Antibody substitutions at a helical site on an Alteromonas DUF6436 protein

A glutamate projects from a helix in the middle of this site, with a lysine and an aspartate one turn further along and small or nonpolar side chains nearby. The target is a DUF6436 domain-containing protein from Alteromonas, possibly just one domain of it, and the binder is an antibody Fv. All structures and binding outcomes here come from computation, and none has been measured.

Target: MPGWLKWALLSLWALSLLAGMLLYSQRQLTDFDPSLALSQAAASPTFDAAFVELLKDNGVKPGSIVHLQSDAGCYCNQLTAPHKRQLSARLGENYQLKQISLDASPALQNLITAFPAVAIVDKQGVLRYLGPYATGYGCFTGATLVDFIARAATATTSPGAIINAQATGCFCQT

Starting Fv: VH: EVQLLESGGGLVQPGGSLRLSCAASGFTLSDYSLAWVRQAPGKGLEWVSLLFDLNGKTYYADSVKGRFTISRDNSKNTLFLQMNRLRVEDTAVYFCVRRGEKSAGTLDLWGRGTLVTVSS VL: DIQMTQSPSTLSASVGDRVTMTCRASQTVSNFFAWYQQKPGKAPKLLIYQASNLQSGIPSRFSGSGSGTEFTLTISSLQPDDVATYYCQQGLSGSTFGLGTKVEIK

The predicted pose of the binder on its target:
């Protein structure tokens, strides 16, 4: 067996593994709002207030970081513990962390079809952010939207909540 | 025992003003989001205004925006609708309504309504 | 604004009949959907909230179904007390009502 053929076969095997890994990676990225349910709802001028009213009905108070999850197994959901801690640290002790199961709230589940997701309700009861913690491969790389979300929550003026429905990333579907 | 009672309706000329009141009994008004809904004689239901409890934000239907103002006085447990520059098409029965808990924007408690007639 | 199209405008049926009426929204309203009953000279009364949940005190012959943009109210066995106008409502974007379905006894 020629030496160049041995190296050619090894290289082909290595390249096929790399190609397989890359293709598998691309299949892991999904849309945050594939049905456009959230995008259509968010176009309404009353959406921010109606959504906060829905969160209040699930026990949310002003000054909350709301973690939205499903009971289904999700690797990216398991990676969110550092993001929750980072948001809590950035927003201070006046913000409470609240976890809500999408499975227990049909109204939330019909609006938020991908998880993990986060909503920020400021101390005045105003929605500041609704969307994912990270986009793209950020759940694997650690590049998150935490700094962006914290700035959106603390801005002195807001024309409305930032609804990050157009995101793609590592999300699980409900 | 839980009820809403409207008052302040009546006859008014076009361009005039009225203030409707809605007294709540059996519950604390500030714990709920509130609305005004109207019904012209022989017609369907039309929302007029919304007041959200948690953030106090107010919203208005396009037909009344800039002319009507929703407000509440928590010490009197009373909701108000100030109606200015009234038009003939504002003639309706005005209902004070409550957005229910865990109801996703539905209206679980209605007052009896108060008639507003705008006519020259 | 979200438009609510209700059909039929008028519905005549006999006592004991199964009665069905529909409401179509111009876009999805999620579970922000309700049905109301209004008798002449009275305020509307909530029947169904979140599309399918029966309000306390409402007879079990009333049921709601549907999701997204199309919703149905069903009366399994029409009674004389059910003669009324029925309105659908979405509560997501403002609060828009359908034009109503008037139910009559033949």

Numbering runs sequentially along each chain and follows no antibody scheme. Binder residues are marked HC (heavy chain) or LC (light chain), and unmarked residues are the target's. At the start, HC S33 and HC R99 engage the glutamate, E53, while CDR-H2 reaches from T46 to the loop around G125. The light chain covers A37 to F47 and A107 to L111. Each candidate is built on the template, the best design so far, and compared with it.

With HC N55→I + HC Y59→F + LC F32→Y, predicted binding is weaker. The isoleucine in CDR-H2 touches G125 and V126 but cannot make the asparagine's hydrogen bond to the G125 backbone, and HC K57 loses V126. HC F59 adds P45 to its contacts, while LC Y32 keeps L54 but loses L111. The lost contacts may outweigh the new ones, and the starting Fv remains the template.

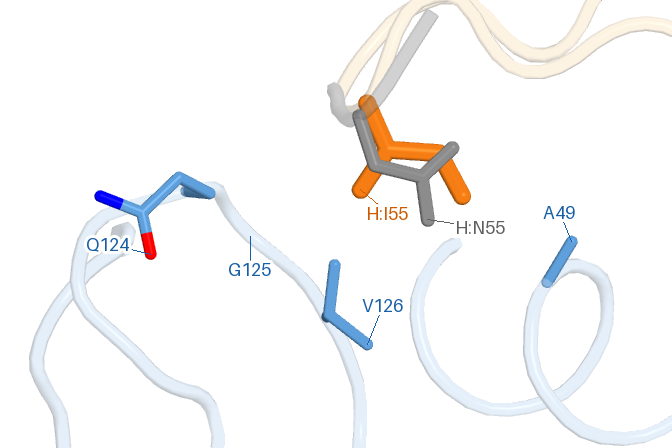
HC N55→I near target A49, Q124, G125 and V126, with the old side chain gray, the new one orange and target residues blue. Dashes in these pictures mark polar contacts in a single prediction; the text follows the consensus of the predictions, so the two can differ.

HC D53→G + LC S30→D makes the modelled interface deteriorate sharply, leaving no reliable placement for the Fv. Glycine removes a salt bridge to K56 and loosens the CDR-H2 backbone, while aspartate puts a charge where serine lay against the nonpolar L111. Either could be responsible.

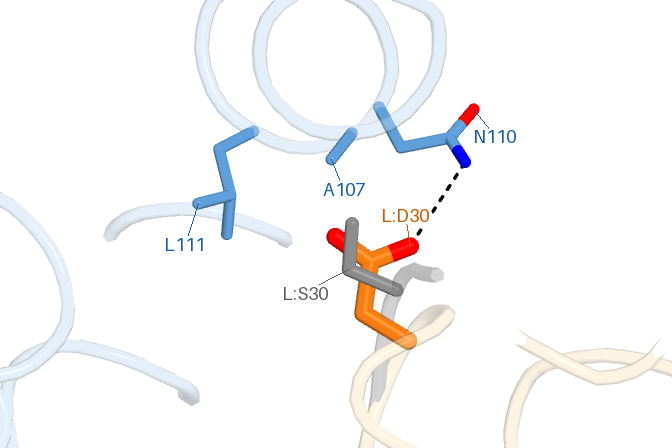
LC S30→D with target A107, N110 and L111.

Predicted binding is far weaker for HC S33→L + LC N31→D + LC S93→L, and the binding mode becomes uncertain. The original side chains hydrogen-bond to E53, N110 and S44, respectively. Leucine cannot replace a serine hydroxyl, and aspartate lacks asparagine's donor group, so the loss may be cumulative.

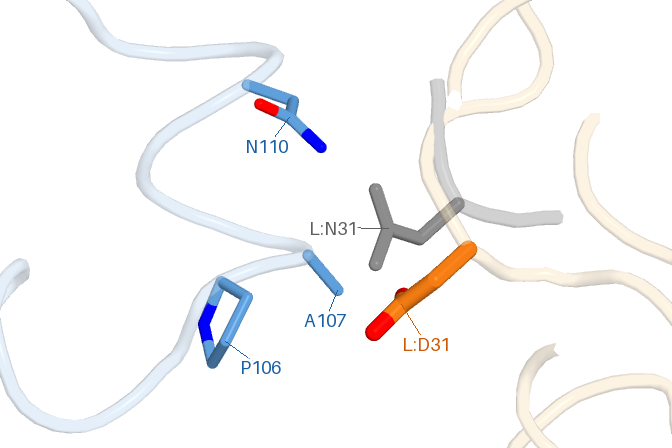
LC N31→D beside target P106, A107 and N110.

HC Y59→F alone improves the modelled interface and is carried into the template. The ring rests against T46 and A49 before and after, so the contacts do not explain the gain. Perhaps a hydroxyl with no target partner is costly to bury. The result suggests that the first candidate suffered from its other substitutions.

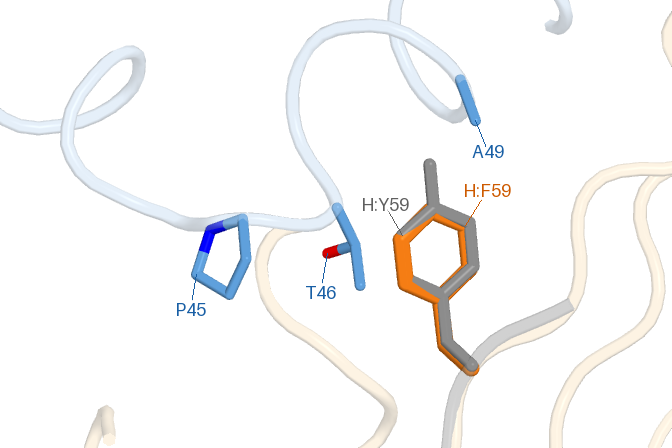
HC Y59→F alongside target P45, T46 and A49.

HC L54→W + HC G100→H + LC S93→N gives much weaker predicted binding and no dependable model of the complex. The leucine sat among V52, K56, P62 and G125, where tryptophan may be too bulky. Histidine also adds bulk near D57, and asparagine may not reproduce the serine's bond to S44. Their effects cannot be separated.

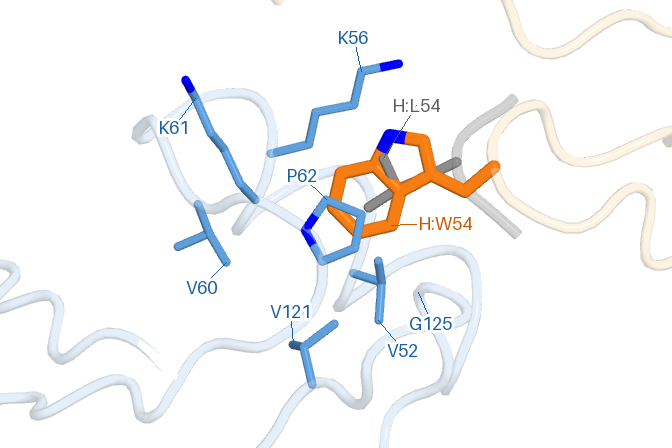
HC L54→W amid target V52, K56, V60, K61, P62 and G125.

Under LC Q27→E, the modelled interface deteriorates. In this template the CDR-L1 glutamine only grazes Q40, as does the glutamate, so the contacts offer little explanation. An unpaired charge at the rim may be unfavorable.

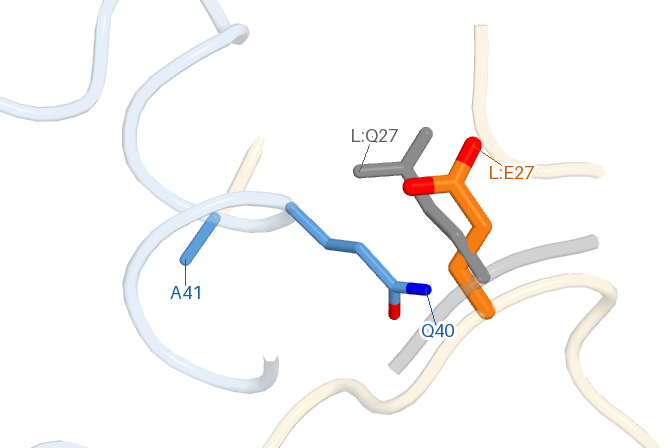
LC Q27→E next to target Q40 and A41.

For HC L54→M + LC S30→A, predicted binding is stronger, and both enter the template. The flexible methionine keeps V52, K56 and P62 and reaches K61 in place of G125. Alanine gives up the serine's hydrogen bond to the A107 backbone but sits against N110 as well as L111. Nearby, LC Q27 settles against Q40 and LC F32 against A107. Better nonpolar fit is a plausible reason, though neither substitution is tested alone.

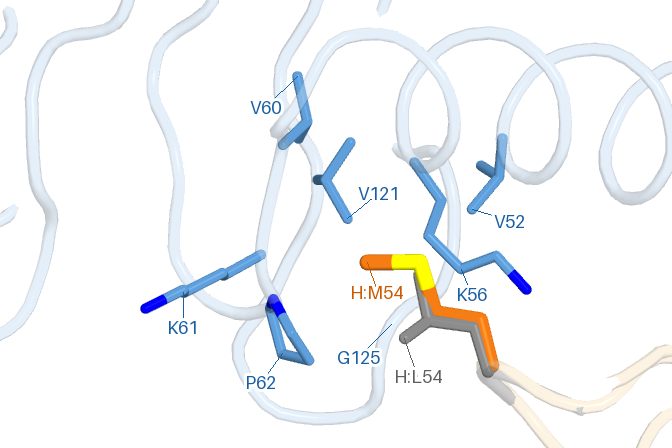
HC L54→M among target V52, K56, V60, K61, P62 and G125.

HC N55→S leaves predicted binding essentially unchanged, and the template stands. The shorter serine loses the bond to the G125 backbone and merely brushes that loop, while HC K57 gains contact with V126. The bond therefore looks dispensable, and its loss alone is unlikely to explain the first candidate.

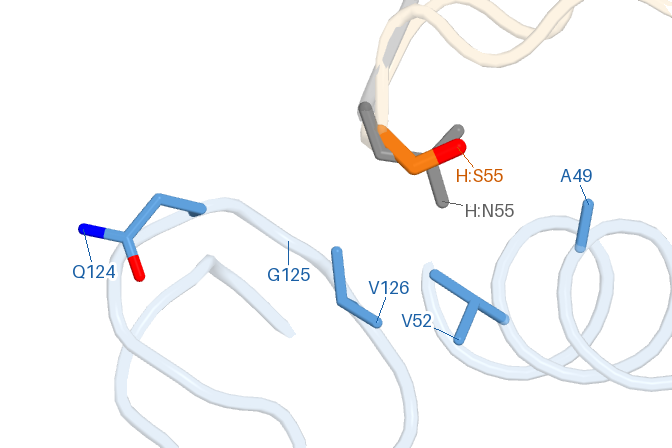
HC N55→S near target A49, Q124, G125 and V126.

The combination HC D53→Q + HC N55→S + HC L107→F improves the modelled interface and becomes the template. The aspartate paired with K56 but lay close to the like charge of E53. Neutral glutamine hydrogen-bonds to K56 and adds a backbone hydrogen bond with E53, as does HC M54. HC R99 gains a salt bridge to D57, although LC F32 loses A107 and LC L92 loses its backbone bond to T46. With the serine neutral on its own, relief of charge repulsion is an attractive explanation. HC F107 makes no lasting target contact, but it could contribute indirectly through CDR-H3.

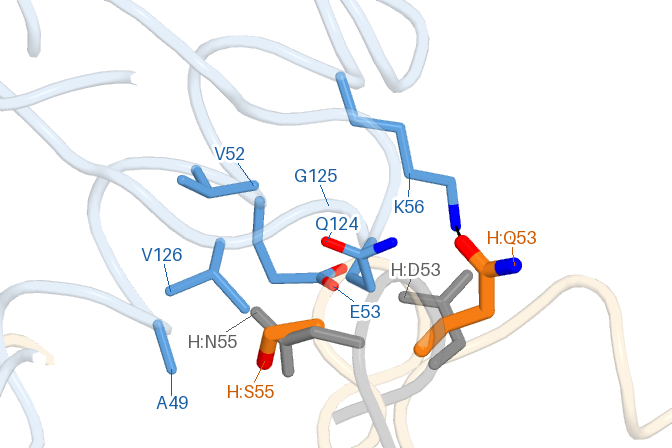
HC N55→S and HC D53→Q with target E53, K56, Q124, G125 and V126.

Predicted binding becomes much weaker with HC D31→E + HC F59→L. The CDR-H1 glutamate preserves the backbone bond to K56, whereas leucine retains only T46 from the ring's P45, T46 and A49 patch. HC F52 also loses A50, and HC M54 loses V60 and G125, though LC L92 regains its bond to T46. The missing ring is the likelier cause, but it is not isolated.

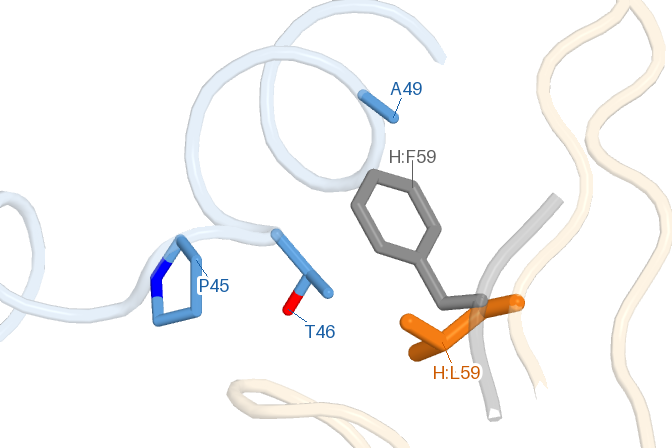
HC F59→L beside target P45, T46 and A49.

HC M54→Q weakens predicted binding. Glutamine stays against V52, K56 and P62 and hydrogen-bonds to the V60 backbone, but gives up K61 and G125. Backbone bonds from CDR-H2 to E53 disappear, along with the salt bridge from HC R99 to D57. Since the side chains are similar in length, this recess appears to prefer the nonpolar one.

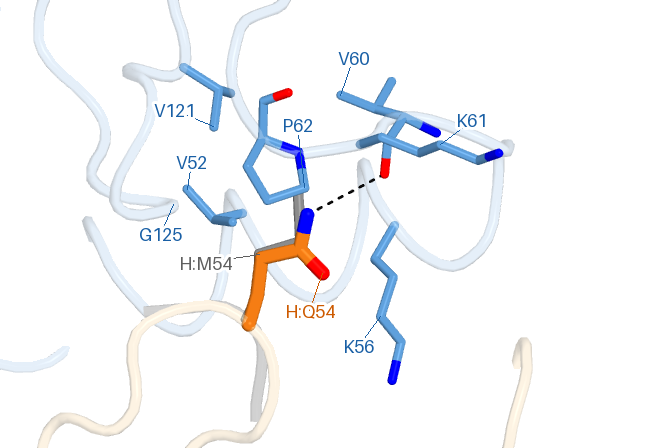
HC M54→Q surrounded by target V52, K56, V60, K61, P62 and G125.

After LC F32→S, the modelled interface is about as good as before, and the template is retained. The ring touched L54 and L111, whereas serine makes no sustained contact, and LC L92 loses F47 too. The contacts do not explain this tolerance, but the ring seems to contribute less than its size suggests.

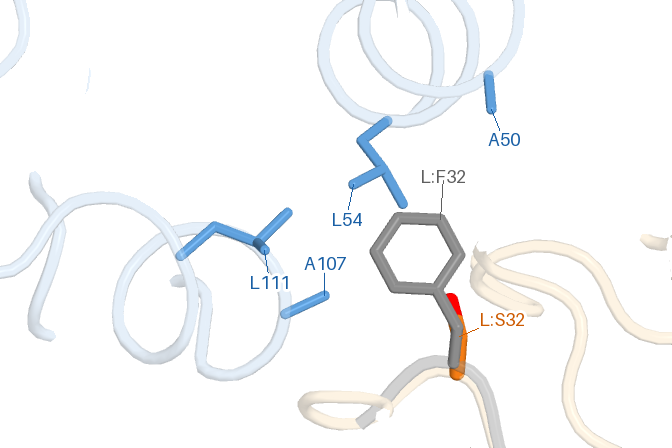
LC F32→S with target A50, L54, A107 and L111.

HC S33→I + HC K57→P + LC S93→R causes the modelled interface to deteriorate severely, with no trustworthy binding geometry. The hydroxyls that bonded to E53 and S44 again give way to larger groups. Proline also removes the lysine that touched V126 and may distort CDR-H2. Any of these could account for the result.

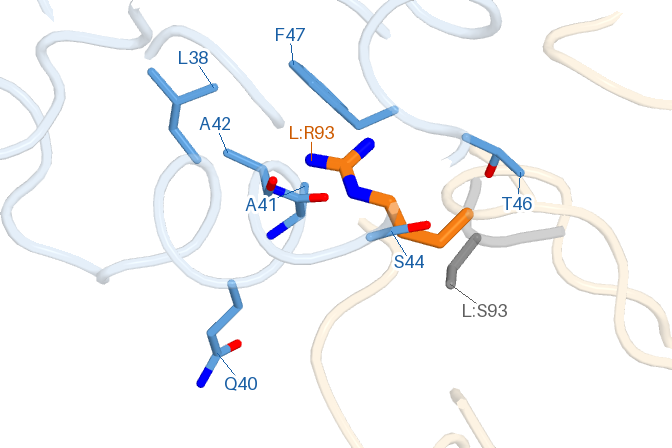
LC S93→R laid onto the earlier design's pose, near target Q40, A41, S44, T46 and F47.

With HC F59→M + HC R99→K + HC E101→L, predicted binding is far weaker and the Fv's position is unresolved. Methionine lacks the flat face that covered P45, T46 and A49. Lysine keeps the charge but may not span E53 and D57 as arginine's guanidinium does. HC E101 only skimmed D57, so its part is unclear.

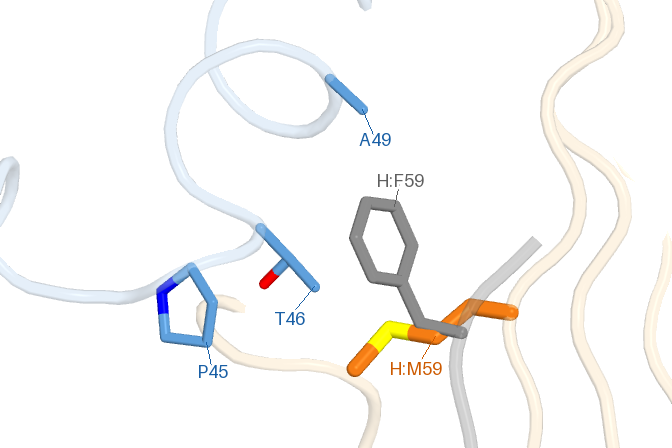
HC F59→M near target P45, T46 and A49.

HC K102→G makes no appreciable difference to predicted binding and is not adopted. This CDR-H3 position bonds to D57 through its backbone, which glycine still does, so the side chain appears unnecessary.

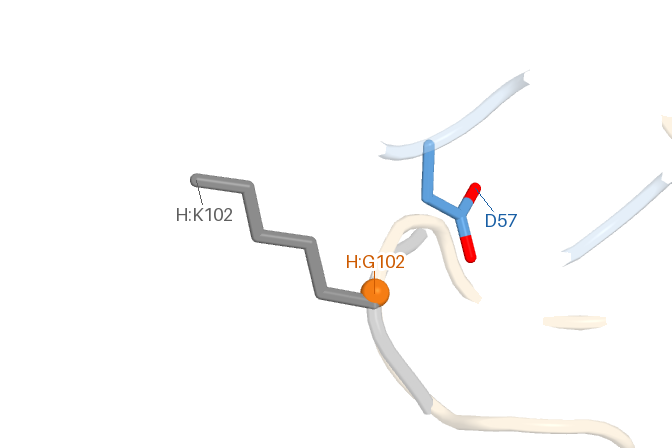
HC K102→G beside target D57.

The modelled interface deteriorates greatly with HC F59→L + HC S103→D + HC A104→G, and no convincing complex emerges. The ring is removed again, aspartate brings a like charge near D57, and glycine may loosen CDR-H3. Both loop positions had only glancing contacts, but they cannot be excluded as causes.

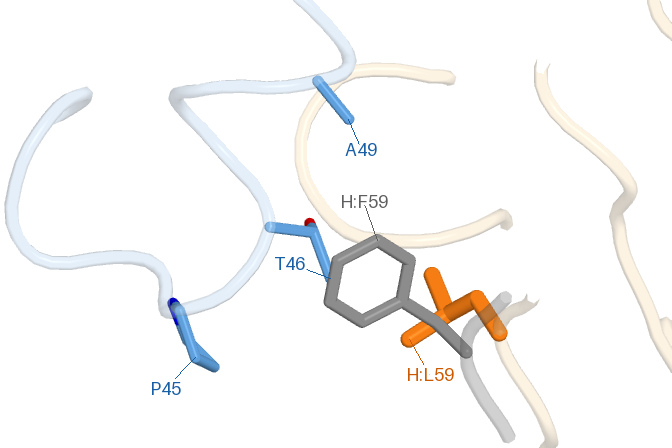
HC F59→L with target P45, T46 and A49.

Predicted binding holds roughly steady with HC K57→S + LC Q50→D + LC G94→Y, so the template stays. The CDR-L3 tyrosine keeps glycine's backbone bond to T46 and lies against P45 and T46, while HC F52 and LC L92 also gain contact with T46. Meanwhile, serine gives up V126, aspartate loses a faint touch on P106 and A107, and HC F59 loses A49. The gains and losses may cancel.

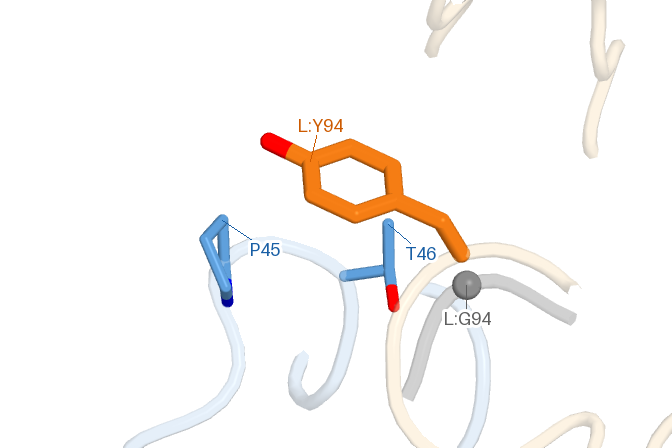
LC G94→Y alongside target P45 and T46.

The best design overall carries HC D53→Q + HC L54→M + HC N55→S + HC Y59→F + HC L107→F + LC S30→A. Its predicted binding is far stronger than that of the starting Fv, and its interface is modelled with confidence.

Final Fv: VH: EVQLLESGGGLVQPGGSLRLSCAASGFTLSDYSLAWVRQAPGKGLEWVSLLFQMSGKTFYADSVKGRFTISRDNSKNTLFLQMNRLRVEDTAVYFCVRRGEKSAGTFDLWGRGTLVTVSS VL: DIQMTQSPSTLSASVGDRVTMTCRASQTVANFFAWYQQKPGKAPKLLIYQASNLQSGIPSRFSGSGSGTEFTLTISSLQPDDVATYYCQQGLSGSTFGLGTKVEIK

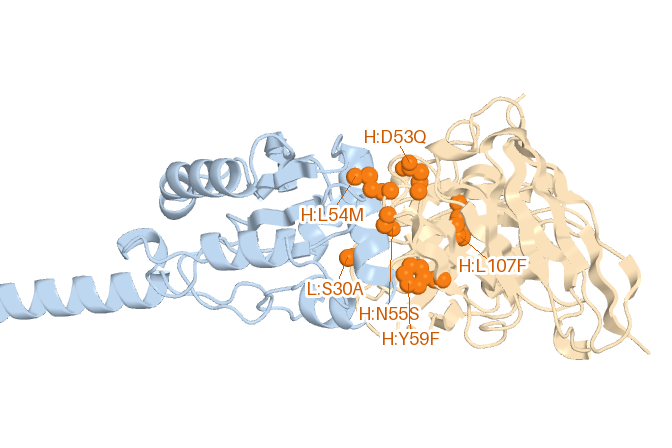
The whole final complex, with the target pale blue, the binder pale orange and side chains that differ from the start as orange spheres.

Against this target, the predictions favor phenylalanine at HC 59 over P45, T46 and A49, and a flexible nonpolar side chain such as methionine at HC 54, between V52 and P62. Around E53, K56 and D57, they favor neutral glutamine at HC 53, arginine at HC 99 and serine at HC 33, with HC F52 alongside. The favored light chain has alanine at LC 30 against L111, asparagine at LC 31 for N110 and serine at LC 93 for S44. Apart from HC 54 and HC 59, these preferences rest on contacts and combined substitutions, so they are less certain.

LC F32, HC K102 and HC N55 each accept a smaller residue with little predicted cost. The substitutions to avoid are a polar side chain at HC 54 and an acid at LC 27. More tentatively, the predictions also argue against removing the ring at HC 59, enlarging the serines at HC 33 and LC 93, or adding negative charge beside L111 or D57.